# Designing a Minibinder Against Ribonuclease VapC

The target is ribonuclease VapC from an Actinomycetes bacterium, a member of an RNA-cleaving family known from toxin–antitoxin systems.

Target sequence: MIVYLDTSALVKALIEEEGSEVAAVLWSEADGIYSSRLAYPEARAALAASLRGNRSNIQQHREARTELERRWMQLSIVEVSPEVAGAAGEVAEEYGLGGYDAVHLASAFASGGGDITLVTWDRDLAQAGSRAGLGVAPALHL

Starting binder, 86 residues: SRLTILAELLLNLIPQNGPGLDEQIAEMEKVVKVLKDIDDAGEKVSAATATEQIAQTKSTVARIPKPTTPVAGMAEKLIERLEEVQ

Structure prediction before any mutation:
Amino acid sequence: MIVYLDTSALVKALIEEEGSEVAAVLWSEADGIYSSRLAYPEARAALAASLRGNRSNIQQHREARTELERRWMQLSIVEVSPEVAGAAGEVAEEYGLGGYDAVHLASAFASGGGDITLVTWDRDLAQAGSRAGLGVAPALHL
Amino acid sequence: SRLTILAELLLNLIPQNGPGLDEQIAEMEKVVKVLKDIDDAGEKVSAATATEQIAQTKSTVARIPKPTTPVAGMAEKLIERLEEVQ
Repeated sequence: MIVYLDTSALVKALIEEEGSEVAAVLWSEADGIYSSRLAYPEARAALAASLRGNRSNIQQHREARTELERRWMQLSIVEVSPEVAGAAGEVAEEYGLGGYDAVHLASAFASGGGDITLVTWDRDLAQAGSRAGLGVAPALHL
Repeated sequence: SRLTILAELLLNLIPQNGPGLDEQIAEMEKVVKVLKDIDDAGEKVSAATATEQIAQTKSTVARIPKPTTPVAGMAEKLIERLEEVQ
């Protein structure tokens, strides 16, 4: 079972929140785990926003940062190459995606084409992935 | 539990809008319900229940024409974890 995690899915492995149990199961059961190079700055930004918004304290932030570095070493990383960026432009137009979601969808196809399971809690990305013929997990009603 | 989550993920991956899969969807909904009821009761899956859910999952997936790689892969993981209960 090969999975692609967008940033929303990656963050659920870093912070205990709704959906973290599902993310943990997918992380442990997968035979390969892909994400984009873009997911790193996005995850760092999400952790920083949680701290600024008082949804985490400094110790929780440090722990999540450490967990990000550990989890990052386990990923197969899709670079945002000219080919991926071009494909992202096409899917952004076709599915009405924001730029970050478009990079994730294009990167999911680059990881294994139609055989990969896209893992996301983002509704727009999940819908686009489903319309594009990917397996998408989990269900959108979280 | 892990078993309930794997069963829910498998159900989610089966195409919901395709004709001819209503029986397979309903069968997987029953597998999810069995496992979820055990979780809600605070119990562990018995060897007998694991045997029954393995057989049901195998039968259901075998009747999906041209299953996608995500469906086949998730089914394999669910079956493997149920076999560990036995």

The site combines a helical face of the target, carrying Glu21, Val22, Val25, Leu26 and Glu29, with nearby Met1, Asp31, Asp115 and the loop around Gly135. The binder meets it with helices 1 and 4. Each candidate is made from, and compared with, the best design so far, called the template. All structures and outcomes here are model predictions, unverified by experiment.

## 1. Asn12Leu, Lys77Glu and Arg81Tyr

With these replacements in place, the binder is predicted to bind far worse. In the template, binder Asn12 rests on target Ala139, while binder Lys77 and Arg81 form salt bridges with target Asp31 and Glu29, respectively. The candidate has no reliable pose. Removing positive charges and adding a negative one beside this acidic patch is a plausible cause.

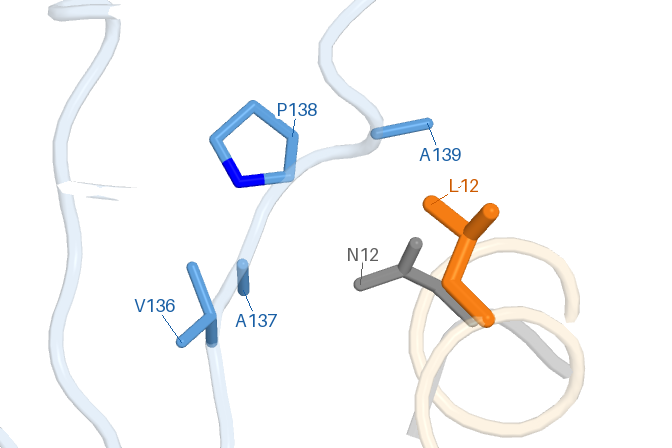
Asn12Leu, laid onto the earlier design's pose near target Val136 to Ala139, with the old side chain gray, the new one orange and target residues blue. In every panel, a dashed line is a polar contact in that particular model; a bond that most other predictions lack is treated as absent in the text.

## 2. Pro70His and Lys77Gly

For this variant, the modelled strength of binding shrinks sharply. In helix 4, His70 lies against target Gly135 as the proline does. Gly77, however, only grazes target Glu29, giving up the lysine's packing on Met1, hydrogen bond to the Glu29 backbone and salt bridge with Asp31. These losses seem the likelier explanation, and glycine also tends to destabilize helices.

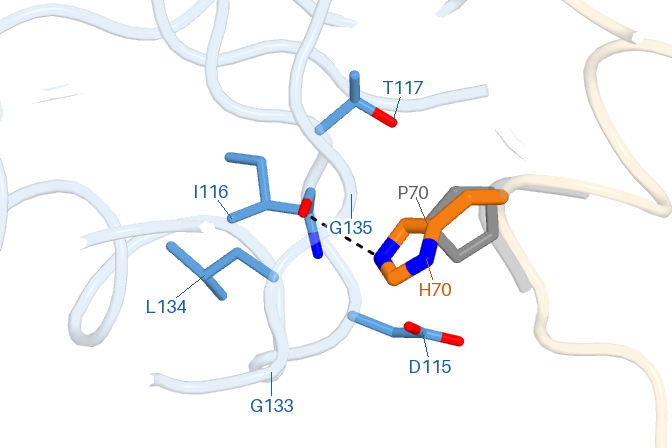
Pro70His beside target Asp115 to Thr117 and Gly133 to Gly135.

## 3. Arg2Lys, Asn12Gly and Glu43Lys

The computed verdict on these replacements is favorable. In helix 1, Lys2 preserves the arginine's packing on target Val25 and salt bridge with Glu29, while Gly12 only brushes target Val136 and Ala139. Binder position 43, in a loop, makes no lasting contact either way. Added positive charge might suit the acidic site, but the contacts do not explain the gain. This candidate becomes the template.

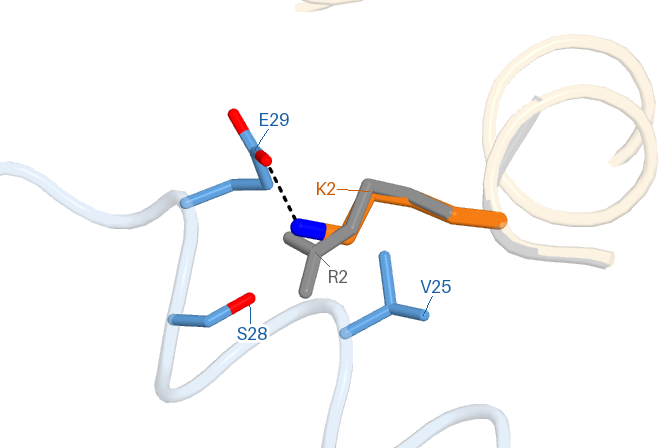
Arg2Lys with target Val25, Ser28 and Glu29.

## 4. Ser1Asn

Prediction places Ser1Asn far below the template. At the binder's N-terminus, serine has no steady contact and asparagine just reaches target Glu21. Elsewhere, binder Lys77 loses its packing on target Met1. These small shifts do not readily account for so large a drop.

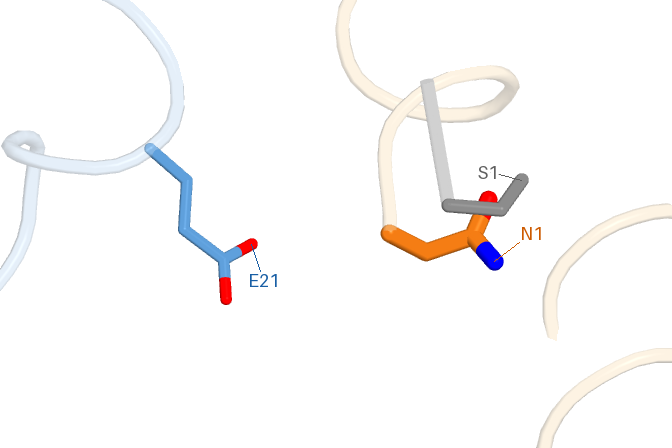
Ser1Asn near target Glu21.

## 5. Ile5Trp

This replacement greatly lowers the predicted affinity. Binder Ile5 nestles against target Glu21, Val22 and Val25, whereas the tryptophan candidate cannot be placed with confidence. Both side chains are hydrophobic, so the problem is probably shape: an indole ring may be too bulky to sit between these helices.

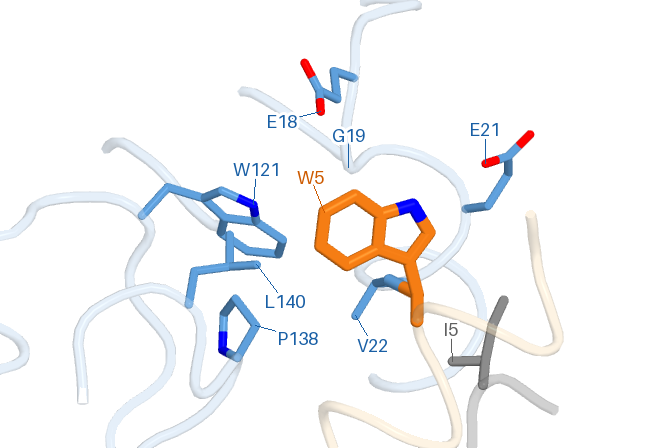
Ile5Trp among target Glu18, Gly19, Glu21, Val22, Trp121, Pro138 and Leu140.

## 6. Lys2Asn, Leu6Ala and Lys77Asn

These replacements are expected to weaken binding severely, and no dependable pose emerges. Neutral asparagines cannot reproduce the salt bridges from binder Lys2 to target Glu29 and from binder Lys77 to target Asp31. Alanine also offers less nonpolar surface than Leu6 for covering target Val25. Any of these could contribute.

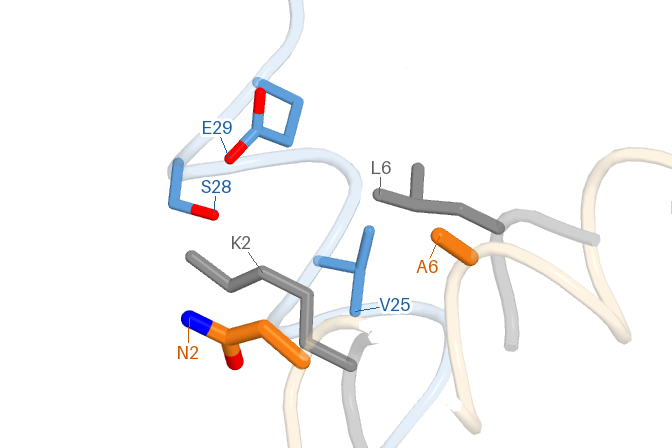
Lys2Asn and Leu6Ala with target Val25, Ser28 and Glu29.

## 7. Lys2Ser, Leu11Phe and Arg81Tyr

With these replacements, the modelled binder holds the target far less well and lacks a settled pose. Binder Lys2 and Arg81 both pair with target Glu29, so serine and tyrosine plausibly leave that carboxylate short of positive partners. Binder Leu11 has no regular target contact, although a phenylalanine there could disturb the binder's own packing.

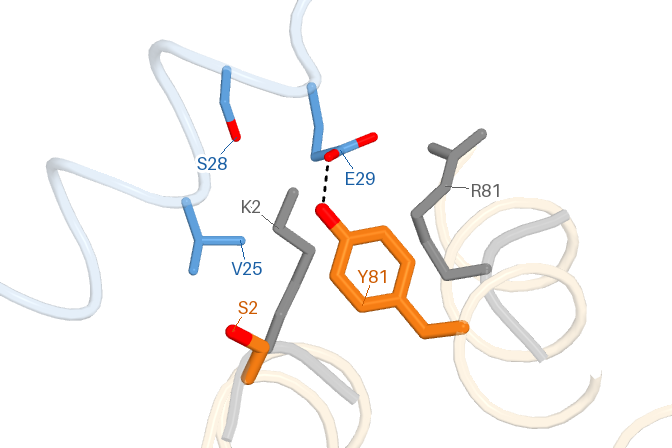
Arg81Tyr and Lys2Ser around target Val25, Ser28 and Glu29.

## 8. Leu6Glu, Leu11Arg and Arg81Val

The predicted strength of this variant's binding falls steeply, again without a trustworthy pose. Glu6 puts a charge where leucine covers target Val25, close to acidic Glu29, and Val81 cannot supply arginine's salt bridge to that glutamate. Arg11 replaces a leucine that may support the binder's fold. The effects cannot be separated.

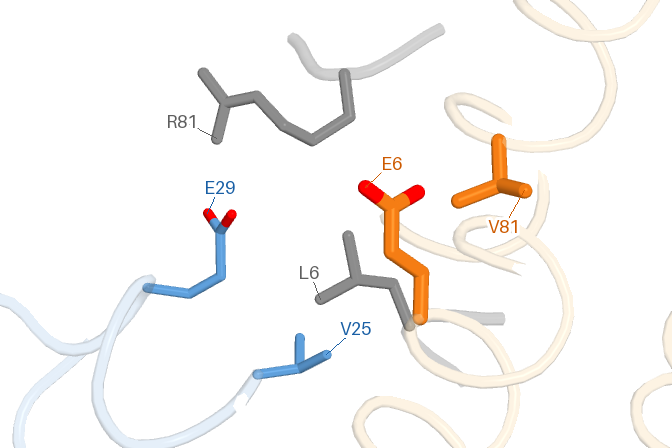
Leu6Glu and Arg81Val with target Val25 and Glu29.

## 9. Leu9Arg and Leu13Phe

The computed verdict on this pair is strongly unfavorable. In the template, binder Leu9 fits against target Val22, Leu26 and Pro138, and binder Leu13 lies on target Gly135. The candidate finds no convincing arrangement. Burying arginine in a nonpolar patch is likely to be costly, and phenylalanine may crowd the target loop.

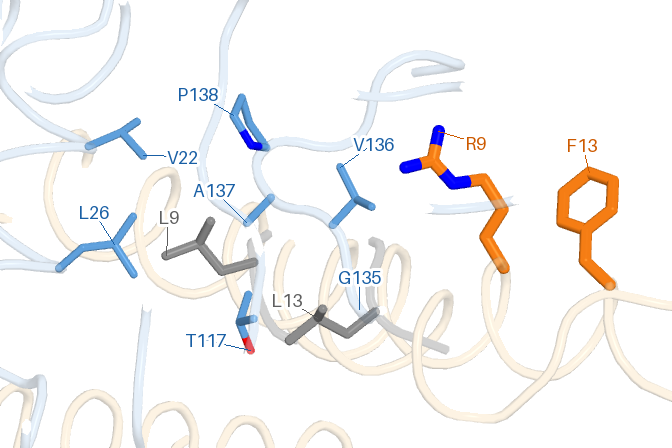
Leu9Arg and Leu13Phe, laid onto the earlier design's pose, near target Val22, Leu26, Thr117 and Gly135 to Pro138.

## 10. Thr68Ser

Modelling places Thr68Ser above the template. Neither side chain makes steady contact with the target, so the contacts offer no explanation. Removing a methyl group might let this binder loop adjust next to Thr69, which hydrogen bonds to target Asp115. This candidate becomes the template.

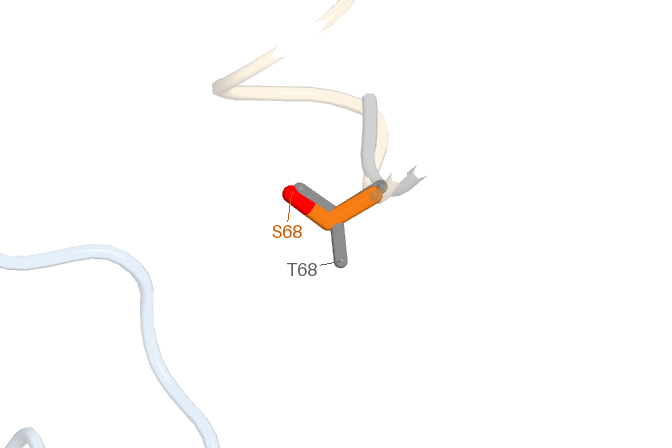
Thr68Ser, with no target residue close enough to draw.

## 11. Gln24Pro and Ala48Asp

These replacements leave the predicted affinity about unchanged. The positions lie in binder helices 2 and 3 and stay clear of the target before and after, which probably explains why even a proline and a new charge are tolerated. The template is retained.

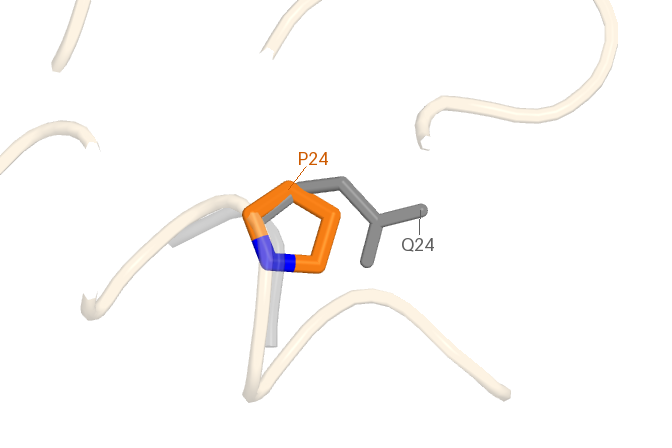
Gln24Pro, with no target residue within drawing range.

## 12. Ser1Asn

On the present template, Ser1Asn is expected to leave binding much as it is. Serine and asparagine each make only glancing contact with target Glu21. The contrast with candidate 4 suggests that the earlier drop depends on the surrounding sequence or on variability in the prediction. Ser1 stays.

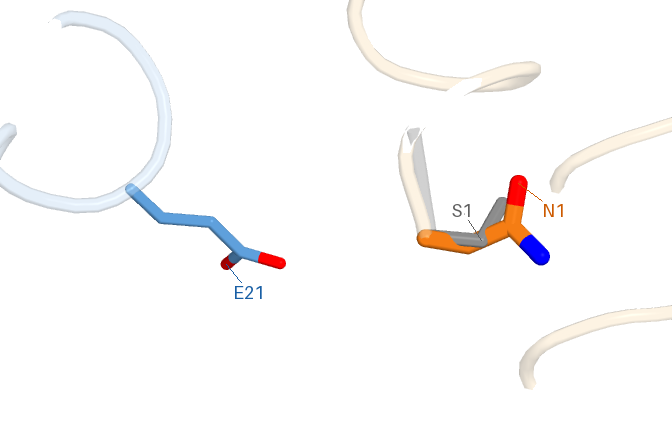
Ser1Asn beside target Glu21.

## 13. Ser1Asn and Thr57Val

With this pair in place, the binder is predicted to bind about equally well. Binder position 1 loses its faint touch on target Glu21, and position 57, in helix 3, is out of contact as either threonine or valine. Neither appears to support the interface, and neither replacement is kept.

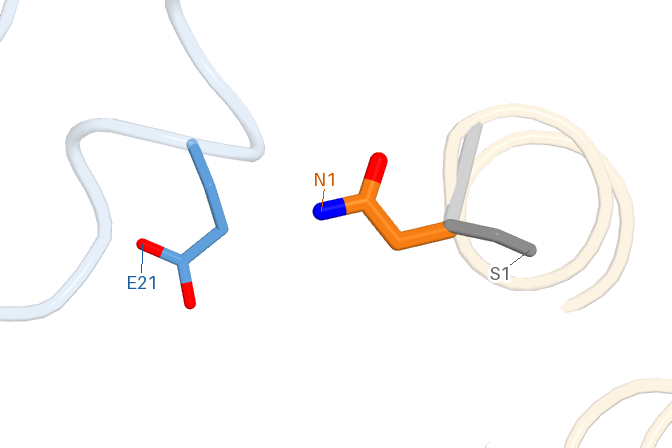
Ser1Asn and target Glu21.

## 14. Pro15Glu and Gln24Pro

For this variant, the computed strength of binding grows. Neither position contacts the target steadily, but neighboring binder Gln16 now hydrogen bonds to the backbone of target Val136 and packs on Val136 and Leu142. Binder Pro70 meanwhile loses a contact with target Asp115.

Removing a proline from helix 1 may let Gln16 settle against the target. The neutral outcome with Gln24Pro in candidate 11 fits this reading, although Pro15Glu is never tested alone. Both replacements enter the template.

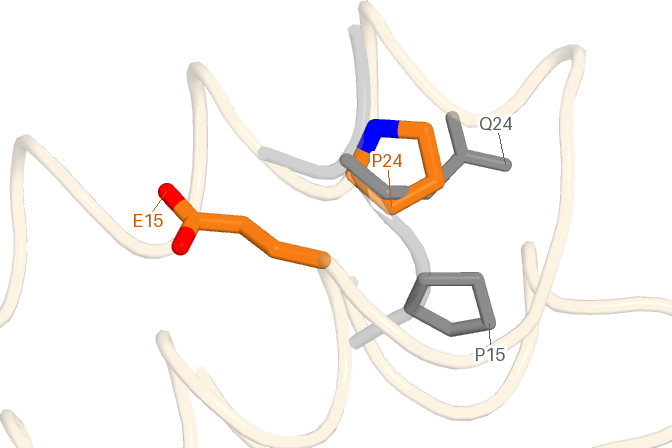
Pro15Glu and Gln24Pro, with no target residue near enough to show.

## 15. Ile5Arg and Lys77Arg

The modelled verdict on these replacements is unfavorable. Binder Arg5 gains a salt bridge with target Glu21 but loses isoleucine's contact with Val22. Binder Arg77 keeps the links to target Asp31 and the Glu29 backbone and adds a salt bridge with Glu29, but leaves Met1. The backbone of binder Ser1 also gains a hydrogen bond to target Glu21. Apparently, the new polar contacts do not repay the lost nonpolar packing.

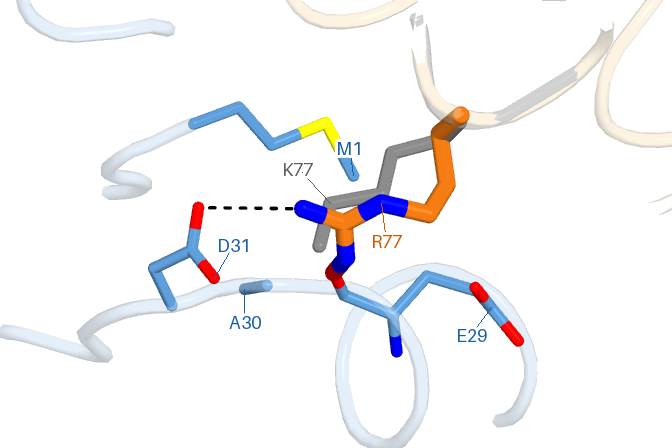
Lys77Arg with target Met1, Glu29, Ala30 and Asp31.

## 16. Pro70Arg and Lys77Asp

Prediction places this pair far below the template. Binder Arg70 extends proline's contact with target Gly135 to Asp115, Ile116, Thr117 and Leu134, and hydrogen bonds to the Gly114 backbone. Binder Asp77, however, loses the lysine's interactions and sets a negative charge beside target Glu29. That loss and repulsion probably outweigh any benefit from the arginine.

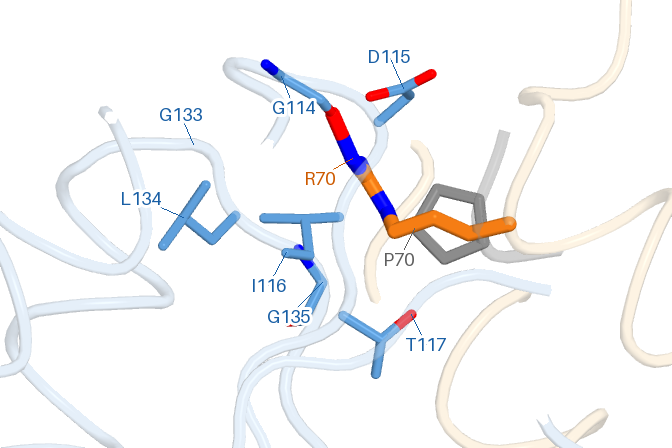
Pro70Arg with target Gly114 to Thr117 and Gly133 to Gly135.

## What the target wants from a binder

The best design is candidate 14, predicted to bind far better than the starting binder and with a confidently modelled interface. It carries Arg2Lys, Asn12Gly, Pro15Glu, Gln24Pro, Glu43Lys and Thr68Ser.

Final sequence: SKLTILAELLLGLIEQNGPGLDEPIAEMEKVVKVLKDIDDAGKKVSAATATEQIAQTKSTVARIPKPSTPVAGMAEKLIERLEEVQ

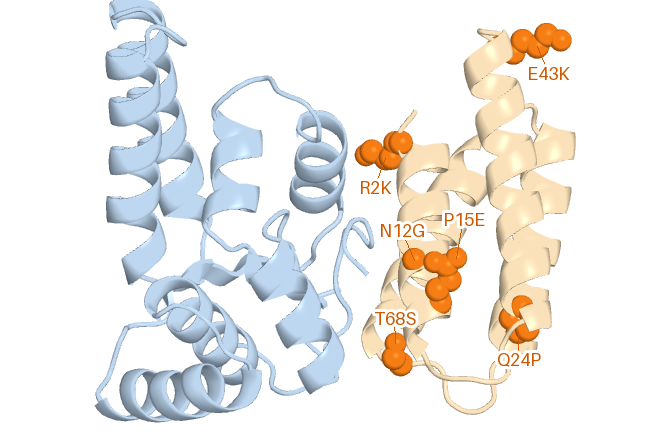
The final complex, with the target pale blue, the binder pale orange and side chains that differ from the start as orange spheres.

The predictions favor medium-sized aliphatic side chains along binder helix 1: Ile5, Leu6 and Leu9 over the patch formed by target Val22, Val25, Leu26 and Pro138, and Leu13 on Gly135. Candidates with bulkier or charged residues here fare worse, although only Ile5Trp is tested alone.

They also favor positive charges at binder positions 2, 77 and 81, facing target Glu29 and Asp31. Either lysine or arginine serves at position 2. Lysine appears best at 77, where it also packs on target Met1 alongside binder Met74. Neutral or acidic residues at these three positions are best avoided, though the evidence comes from combined replacements.

At the rim, the preferred design keeps binder Thr69 on target Asp115, binder Pro70 on target Gly135, and binder Gln16 hydrogen bonded to the target Val136 backbone. The predicted gains all preserve the nonpolar core and its flanking charges, and come with conservative or peripheral replacements.